# Reshaping a helical minibinder against bacterial IF-1

The surface covered on bacterial translation initiation factor IF-1 was a patch of hydrophobic side chains on β-strands, bordered by loops rich in charged residues. A 79-residue minibinder lay across it, making most of its contacts through its second helix. All structures and effects on binding described here were computed rather than measured, and they may be mistaken.

Target sequence: MVKEKNDAIELIGRVMKCLPNTKFLVEIRDTNKPEEKFTVECYLSGKMRVHYIKIIVGDVVTVEMSPYDLSKGRIIYRHNKNLEEVLKEREQGTQEQK

Starting binder: HEEEEEEERKRREIEALIRALRRRQKEIRREMREVRRAIKEAAKNGDGEEVEELIEELRSLKFMYRIIERFINKLRRRQ

The two are predicted to dock like this:
């Protein structure tokens, strides 16, 4: 049985602008092609809203995107590290252990 | 019976989603052609700032295309 949230992918980006109604423009980046980037409008996950996580311009975040709606992303985590550190850790931490 | 019908429905849903994602990729290829044409026109007009903005848009479309390919590959692994 395939779970629907396993269909989503997680991307790393930086918050470029805070918008009304707790929305954010996030610039998604790729370590392998640094000149390629795209911006997606994001909202906070329910878990982050319940825990009162504050997001400001410049924050590095993990964004979840679903194949069912490519026009928006869901911020699920705020990192305390710069973009490059987060991308490096993501490549090493989750795949090496398996 | 019930388990088999559920599995078949999910397989059909995944296949339909993949088709929708490939339609989006087709749209992105179309958009890239339009942007490339706009780059040529802007260059002809000597508008270097517009050329740079359009190149950035092209790079963004290429990235989204690859993101969609990742979705498709992930979905196919579940079949």
């Amino acid at each position: 049985m395939v779970k629907e949230k396993n269909d989503a992918i997680e991307l790393i980006g930086r918050v470029m602008k805070c918008l009304p109604n707790t929305k954010f423009l996030v610039e998604i980046r790729d370590t392998n092609k640094p000149e390629e980037k795209f911006t997606v409008e994001c909202y906070l996950s329910g878990k982050m809203r319940v825990h009162y996580i504050k997001i400001i311009v410049g924050d590095v975040v993990t964004v979840e995107m679903s194949p069912y709606d490519l026009s928006k992303g869901r911020i699920i985590y705020r990192h305390n590290k710069n973009l490059e550190e987060v991308l490096k850790e993501r490549e090493q931490g989750t795949q090496e252990q398996k | 019976h019930e388990e088999e019908e559920e599995e078949e429905r999910k397989r059909r849903e995944i296949e339909a989603l993949i088709r929708a994602l490939r339609r989006r990729q087709k749209e992105i290829r179309r958009e890239m052609r339009e942007v490339r044409r706009a780059i040529k026109e802007a260059a002809k007009n000597g508008d270097g700032e517009e050329v740079e903005e359009l190149i950035e848009e092209l790079r963004s479309l290429k990235f989204m295309y690859r993101i969609i390919e990742r979705f498709i590959n992930k979905l196919r692994r579940r079949q």

At the outset, the binder's Phe63, Ile67 and Phe71 covered a stretch of the target running from Ile28 and Phe38 past Leu11 and Ile9 to Pro67. Binder Arg66 and Arg78 formed salt bridges with acidic loops, while Leu17 reached from the first helix to the target's Pro67 and Tyr68. Each trial made one or more swaps in the binder and was compared with the parent sequence, the best design up to that point.

## Trial 1: Glu6 to Tyr, Lys74 to His, Leu75 to Gly, Arg78 to Tyr

Predicted affinity fell with these swaps. Binder position 6 made no lasting contact either way, but the other three faced the target's N-terminal loop. Lys74 had hydrogen-bonded to the backbone of target Asn6 and Ala8, Leu75 had rested on Asp7, and Arg78 had paired with its charge. His and Tyr only grazed the loop and Gly lost contact, which probably explained the decline.

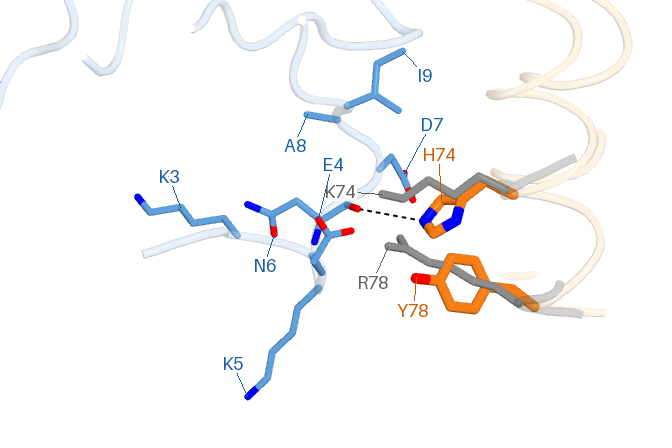
Binder Arg78 to Tyr and Lys74 to His beside target Asn6, Asp7 and Ala8, with old side chains gray, new ones orange and target residues blue. Here and below, any dashes link polar atoms that lie close in one sampled model; the description keeps to bonds found in a majority of the models.

## Trial 2: Leu17 to Gln, Arg66 to Pro

The modelled interface deteriorated sharply, and the binder could not be placed reliably. Gln put a polar group where Leu17 had met the target's Pro67 and Tyr68. Pro removed the charge that had paired with target Asp30 and Glu36, and it also tends to break helices. Either swap could have been responsible.

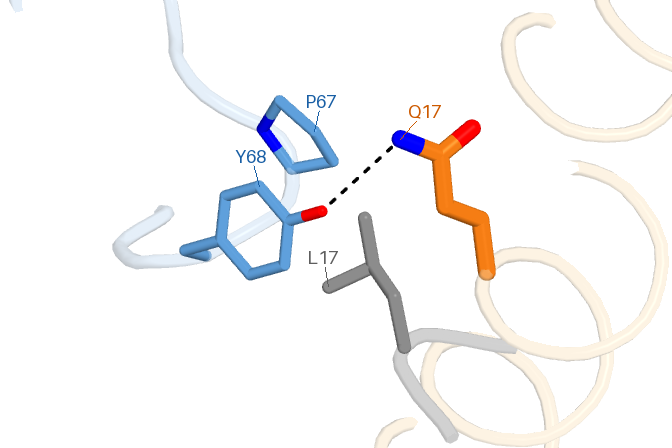
Binder Leu17 to Gln near target Pro67 and Tyr68.

## Trial 3: Phe71 to Met

This swap in the second helix raised predicted affinity. Met kept the ring's contacts with target Ile9, Met65, Ser66, Pro67 and Leu70, giving up only Ala8. Nearby, binder Arg70 gained contact with target Ile9, and binder Leu75 with Pro67. A slimmer, flexible hydrophobic chain may have let the helix settle closer. Met71 entered the parent sequence.

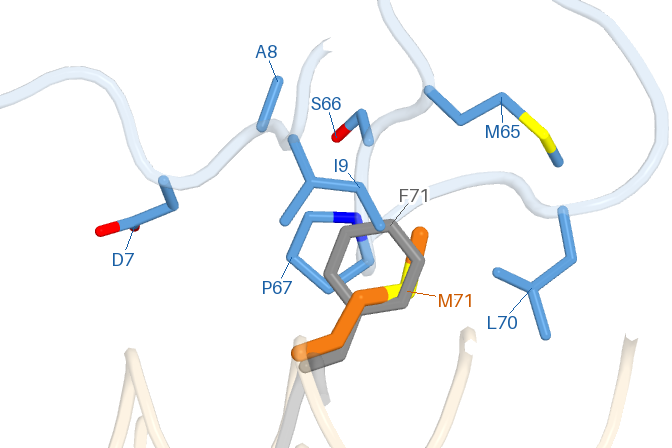
Binder Phe71 to Met among target Ile9, Met65, Pro67 and Leu70.

## Trial 4: Leu17 to Lys, Ser60 to Trp, Ile67 to Trp

Predicted affinity dropped steeply, leaving no trustworthy model of the complex. Ile67 had nestled against the target's Ile9, Leu11 and Phe38, and Ser60 had just reached Lys37 and Phe38. Two bulky indoles may have crowded this patch, while Lys17 brought a charge to a formerly hydrophobic contact.

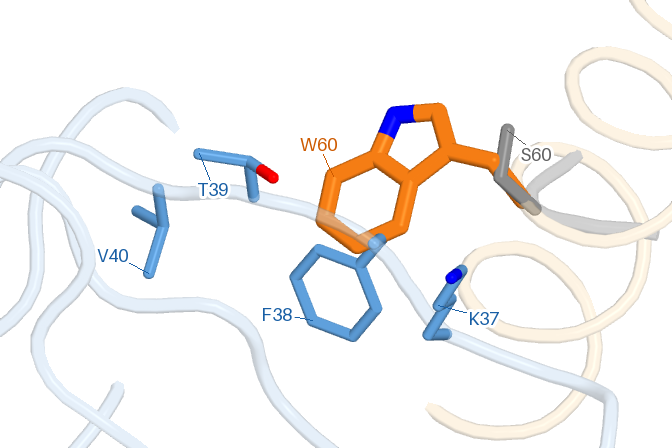
Binder Ser60 to Trp, laid onto the earlier design's pose, near target Lys37 and Phe38.

## Trial 5: Glu7 to Asp, Leu17 to Phe

These first-helix swaps left predicted affinity essentially unchanged. Binder position 7 stayed clear of the target. Phe17 kept target Tyr68 but traded Pro67 for Val2 and Lys3, and binder Arg78 gained a hydrogen bond to the Val2 backbone. Gains and losses apparently balanced, and the parent sequence stayed.

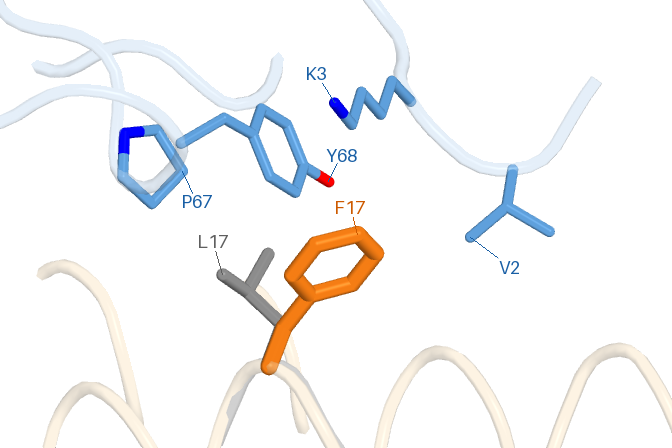
Binder Leu17 to Phe with target Val2, Lys3, Pro67 and Tyr68.

## Trial 6: Ser60 to Glu, Met64 to Trp

With this pair, the modelled interface deteriorated. Glu60 lay against target Phe38, while Trp64 left that ring, the partner of Met64, for Leu11, Val40 and Met65. The binder shifted, making some new contacts but separating its Leu17 from target Tyr68 and its Leu21 from target Leu70. The larger side chain seemed to gain its reach at the expense of the overall fit.

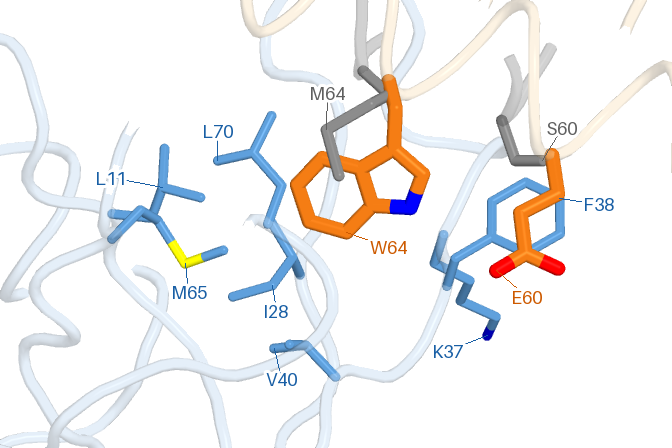
Binder Met64 to Trp and Ser60 to Glu near target Leu11, Phe38, Val40 and Met65.

## Trial 7: Arg59 to Tyr, Phe63 to Leu, Arg66 to Leu, Lys74 to Glu

A large fall in predicted affinity followed, with no dependable binding position. Three positive charges vanished from sites facing acidic target residues: Arg59 by Glu35 and Glu36, Arg66 by Asp30 and Glu36, and Lys74 by Asp7. That loss was a plausible cause, and it obscured any effect of shrinking Phe63.

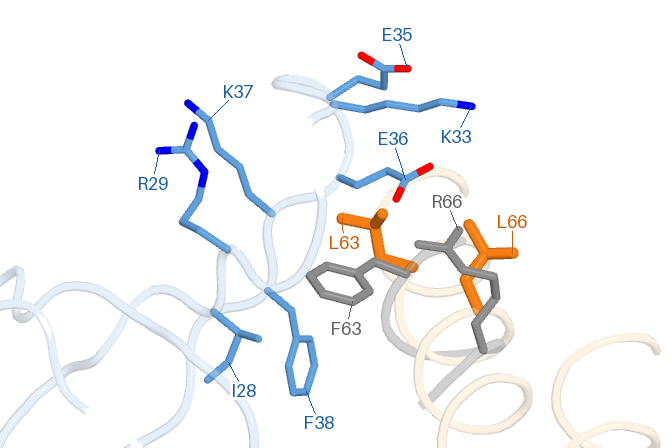
Binder Phe63 to Leu and Arg66 to Leu near target Ile28, Glu36 and Phe38.

## Trial 8: Lys62 to Arg, Arg78 to Glu

Predicted affinity held about level. Arg62 formed a salt bridge with target Glu36, which Lys had only brushed, while Glu78 replaced the salt bridge to target Asp7 with a meeting of like charges. The effects may have cancelled, or both may have been small. Neither swap was kept.

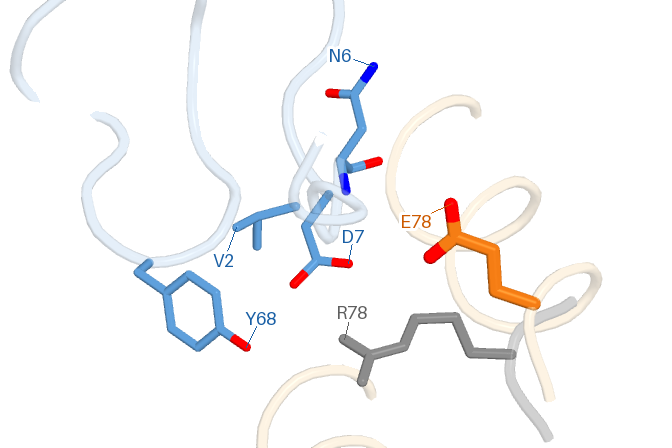
Binder Arg78 to Glu beside target Asn6 and Asp7.

## Trial 9: Glu7 to Gln, Lys62 to Met, Phe63 to Trp, Arg78 to Pro

The modelled interface deteriorated severely, and the binder's placement became uncertain. Glu7 and Lys62 had made little or no contact, but Phe63 had fitted among the target's Ile28, Arg29, Asp30, Glu36, Lys37 and Phe38, where Trp may have been too large. Pro78 also removed the charge facing target Asp7.

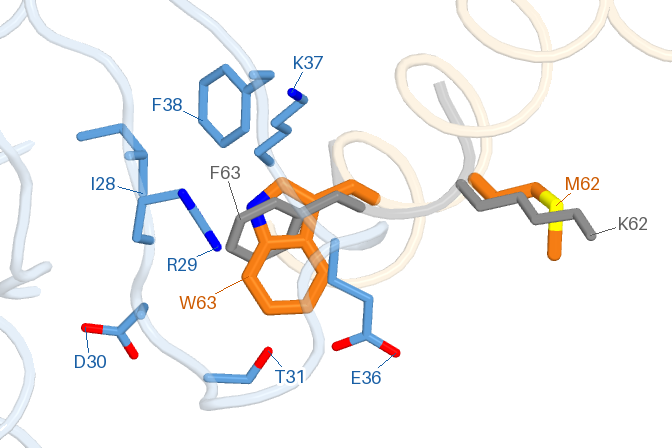
Binder Phe63 to Trp and Lys62 to Met near target Ile28, Glu36 and Phe38.

## Trial 10: Leu21 to Lys, Arg70 to Lys

Two new lysines sent predicted affinity far down, and no credible arrangement emerged. In the first helix, Leu21 had touched the target's Pro67 and Leu70, nonpolar partners poorly suited to a charge. Swapping Arg70, which lay against target Ile9, was chemically milder, though its share could not be separated.

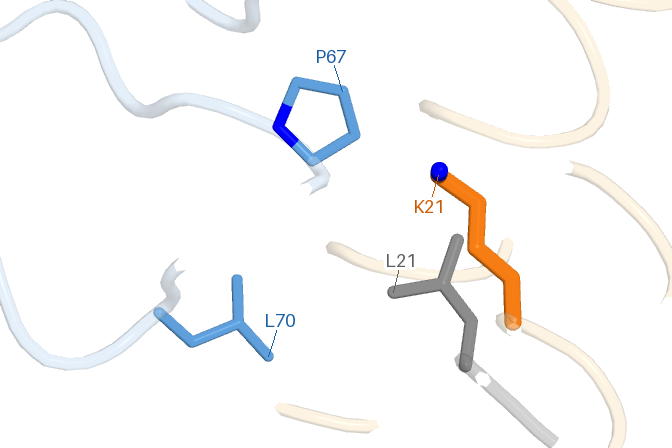
Binder Leu21 to Lys beside target Pro67 and Leu70.

## Trial 11: Lys10 to Leu, Phe63 to Tyr

Predicted affinity declined. Leu10 lost the contact that Lys had made with target Val2. Tyr63 kept all of Phe's neighbours and added a hydrogen bond to the backbone of target Arg29. Such a bond need not repay the cost of stripping water from a hydroxyl, although either swap might have caused the decline.

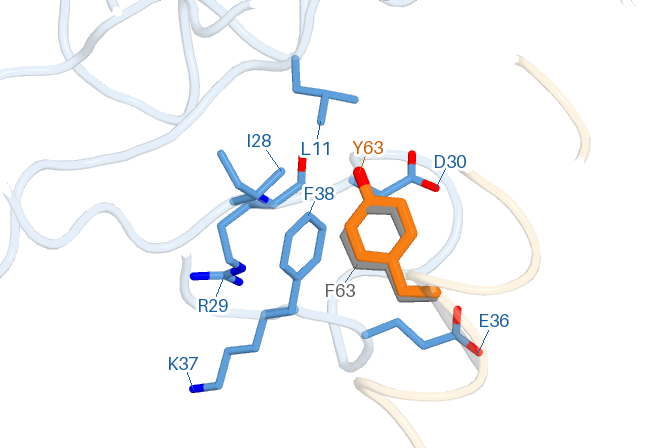
Binder Phe63 to Tyr among target Ile28, Arg29, Asp30 and Phe38.

## Trial 12: Arg24 to Tyr, Ser60 to Ala, Phe63 to Ile, Arg78 to Glu

This combination lowered predicted affinity drastically and yielded no reliable complex. Arg24 had rested on target Leu70, Ser60 had skimmed Phe38, and Arg78 had paired with Asp7. Ile63, which branches close to the backbone, may have fitted poorly between target Ile28 and Phe38, but no single swap could be blamed.

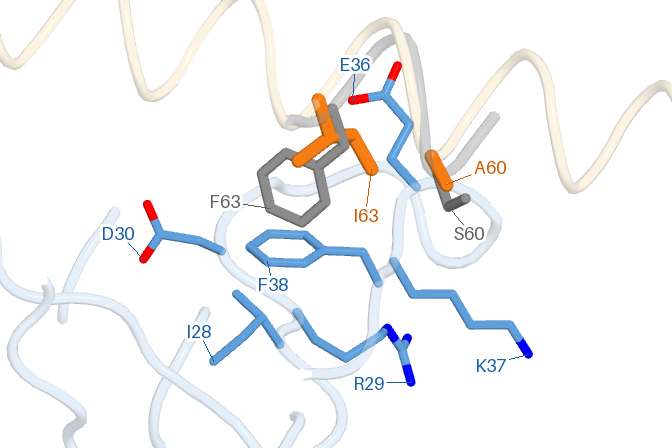
Binder Phe63 to Ile and Ser60 to Ala near target Ile28, Lys37 and Phe38.

## Trial 13: Ala20 to Arg, Arg59 to Gly

The modelled interface improved with one swap in each helix. Arg20 just reached target Tyr68, which Ala had not. Gly59 gave up most of Arg's contact with target Glu35 and Glu36, while binder Lys62 settled against Glu36. These modest changes did not clearly explain the gain. Both swaps joined the parent sequence.

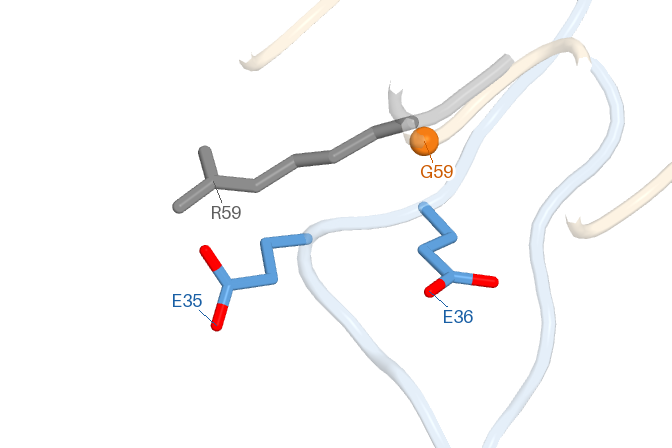
Binder Arg59 to Gly beside target Glu35 and Glu36.

## Trial 14: Leu17 to Ile, Arg66 to Ala

Here predicted affinity fell. Ile17 held on to target Tyr68 but lost Pro67. Ala66 abandoned the salt bridges to target Asp30 and Glu36, and binder Lys62 also left Glu36. A new hydrogen bond from binder Arg20 to the Tyr68 backbone apparently could not make up for these losses.

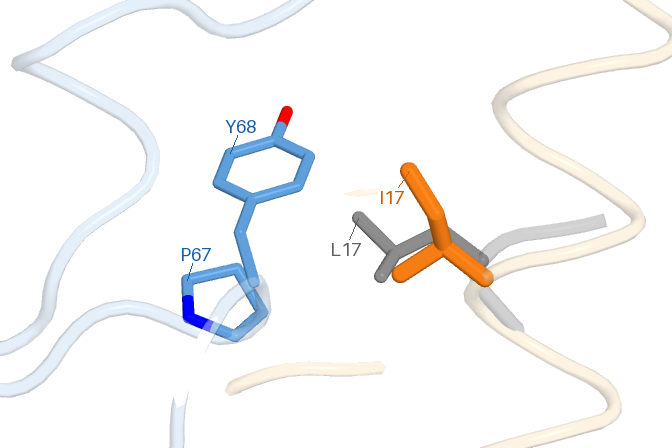
Binder Leu17 to Ile beside target Pro67 and Tyr68.

## Trial 15: Lys10 to Arg, Gly59 to Asn, Ile67 to Val, Met71 to Phe

Together these swaps made the modelled interface deteriorate. Arg10 grazed target Lys3 and Asn59 met Glu35 and Glu36, but Val67 lost Leu11. Phe71 regained target Ala8, while binder Leu21 came away from Pro67 and Leu70. The outcome fitted the earlier preference for Met71, without isolating it.

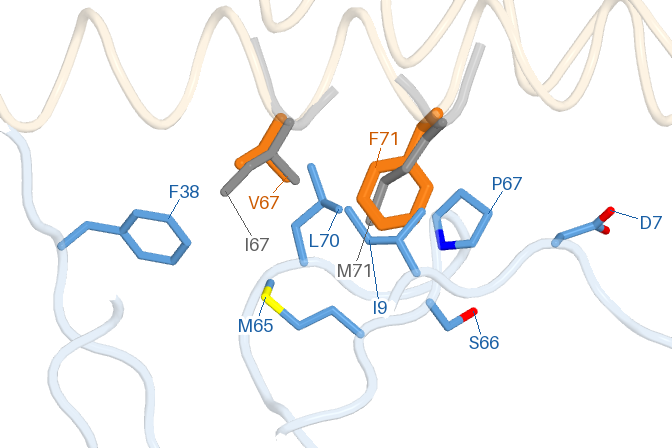
Binder Met71 to Phe and Ile67 to Val near target Ile9, Phe38, Pro67 and Leu70.

## Trial 16: Lys10 to Glu, Ser60 to Ala, Ile67 to Val

Predicted affinity rose. Binder position 10 had no lasting contact before or after. Ala60 stayed on target Phe38 but lacked the hydrogen bond Ser had been making to the Lys37 backbone, and Val67 this time kept both Leu11 and Phe38. Compact nonpolar side chains may have suited the patch, though the contacts offered no clear explanation. All three swaps were carried forward.

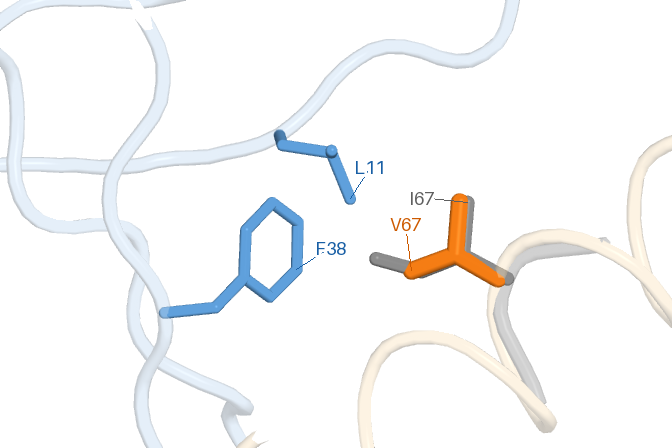
Binder Ile67 to Val against target Leu11 and Phe38.

## Trial 17: Phe63 to Tyr

On its own, this swap brought a steep fall in predicted affinity. Tyr touched the same target residues as Phe, from Ile28 to Phe38, now without the hydrogen bond to Arg29. Contacts alone did not explain the loss, but a poorly accommodated hydroxyl would fit both trials with Tyr63.

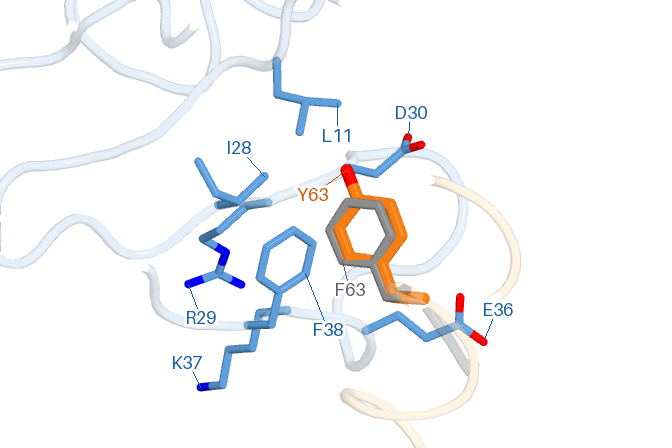
Binder Phe63 to Tyr with target Ile28, Arg29, Glu36 and Phe38.

## Trial 18: Leu17 to Tyr, Phe63 to Trp, Arg70 to Lys, Lys74 to Arg

The modelled interface deteriorated badly, with no convincing placement of the binder. The swaps preserved charge but altered the side chains facing target Tyr68, Phe38, Ile9 and the Asn6 backbone, respectively. Trp63 and Lys70 had each appeared in an earlier steep decline, making both suspects.

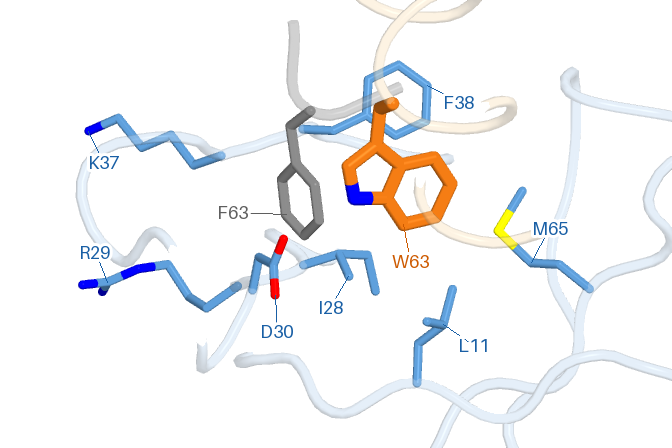
Binder Phe63 to Trp near target Leu11, Ile28 and Phe38.

## Trial 19: Arg22 to Glu, Glu56 to Phe, Phe63 to Leu, Arg66 to Lys

With these swaps, predicted affinity rose. Binder position 22 stayed off the target, but Phe56 made new contacts with target Pro34, Glu35 and Lys37, and neighbouring Ile55 reached Glu35. Leu63 kept all of Phe's partners except Asp30, and Lys66 retained the salt bridge to Glu36. Binder Arg70 gained a hydrogen bond to the backbone of target Glu10, although binder Ala60, Lys62 and Arg78 lost some packing.

Leu63 was therefore tolerated in this setting, suggesting that the lost charges had mattered in trial 7. No swap could take sole credit, and all four were kept.

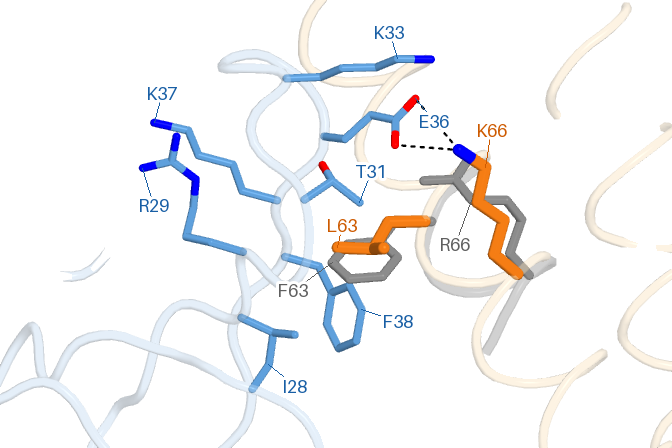
Binder Phe63 to Leu and Arg66 to Lys near target Ile28, Lys33, Glu36 and Phe38.

## The resulting design

The best design combined the swaps from trials 3, 13, 16 and 19. Its predicted affinity was far above that of the starting binder, and its interface was modelled with confidence.

Final binder: HEEEEEEERERREIEALIRRLERRQKEIRREMREVRRAIKEAAKNGDGEEVEELIFELGALKLMYKVIERMINKLRRRQ

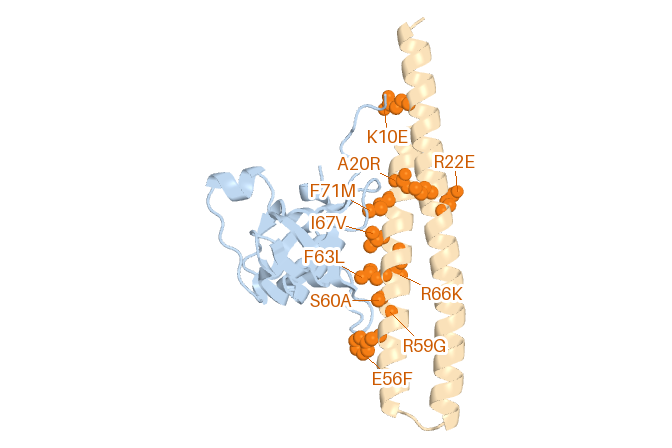
The whole final complex, with the target pale blue, the binder pale orange and side chains that differ from the start as orange spheres.

## What the predictions favored on IF-1

At the centre, the predictions favored hydrophobic side chains of modest size: binder Leu63 against target Ile28 and Phe38, Met64 against Phe38, Val67 against Ile9, Leu11 and Phe38, and Met71 between Ile9 and Leu70. Of these, only Met71 was shown to help by itself. At the edges, binder Leu17, Ile68 and Leu75 covered the target's Pro67, Tyr68 and Leu70, while Phe56 lay along the Pro34 loop.

Around this core, the models favored positive side chains. Binder Lys66 paired with target Glu36, Arg70 with Asp30 and Arg78 with Asp7, while Lys74 hydrogen-bonded to the backbone of Asn6 and Ala8. The charge at position 78 appeared the most negotiable.

The clearest swap to avoid was Tyr at binder position 63. Evidence from combined swaps also argued against Trp at 60, 63, 64 or 67, polar or charged side chains at 17 and 21, proline in the second helix, and removal of the positive charge at 66 or 74.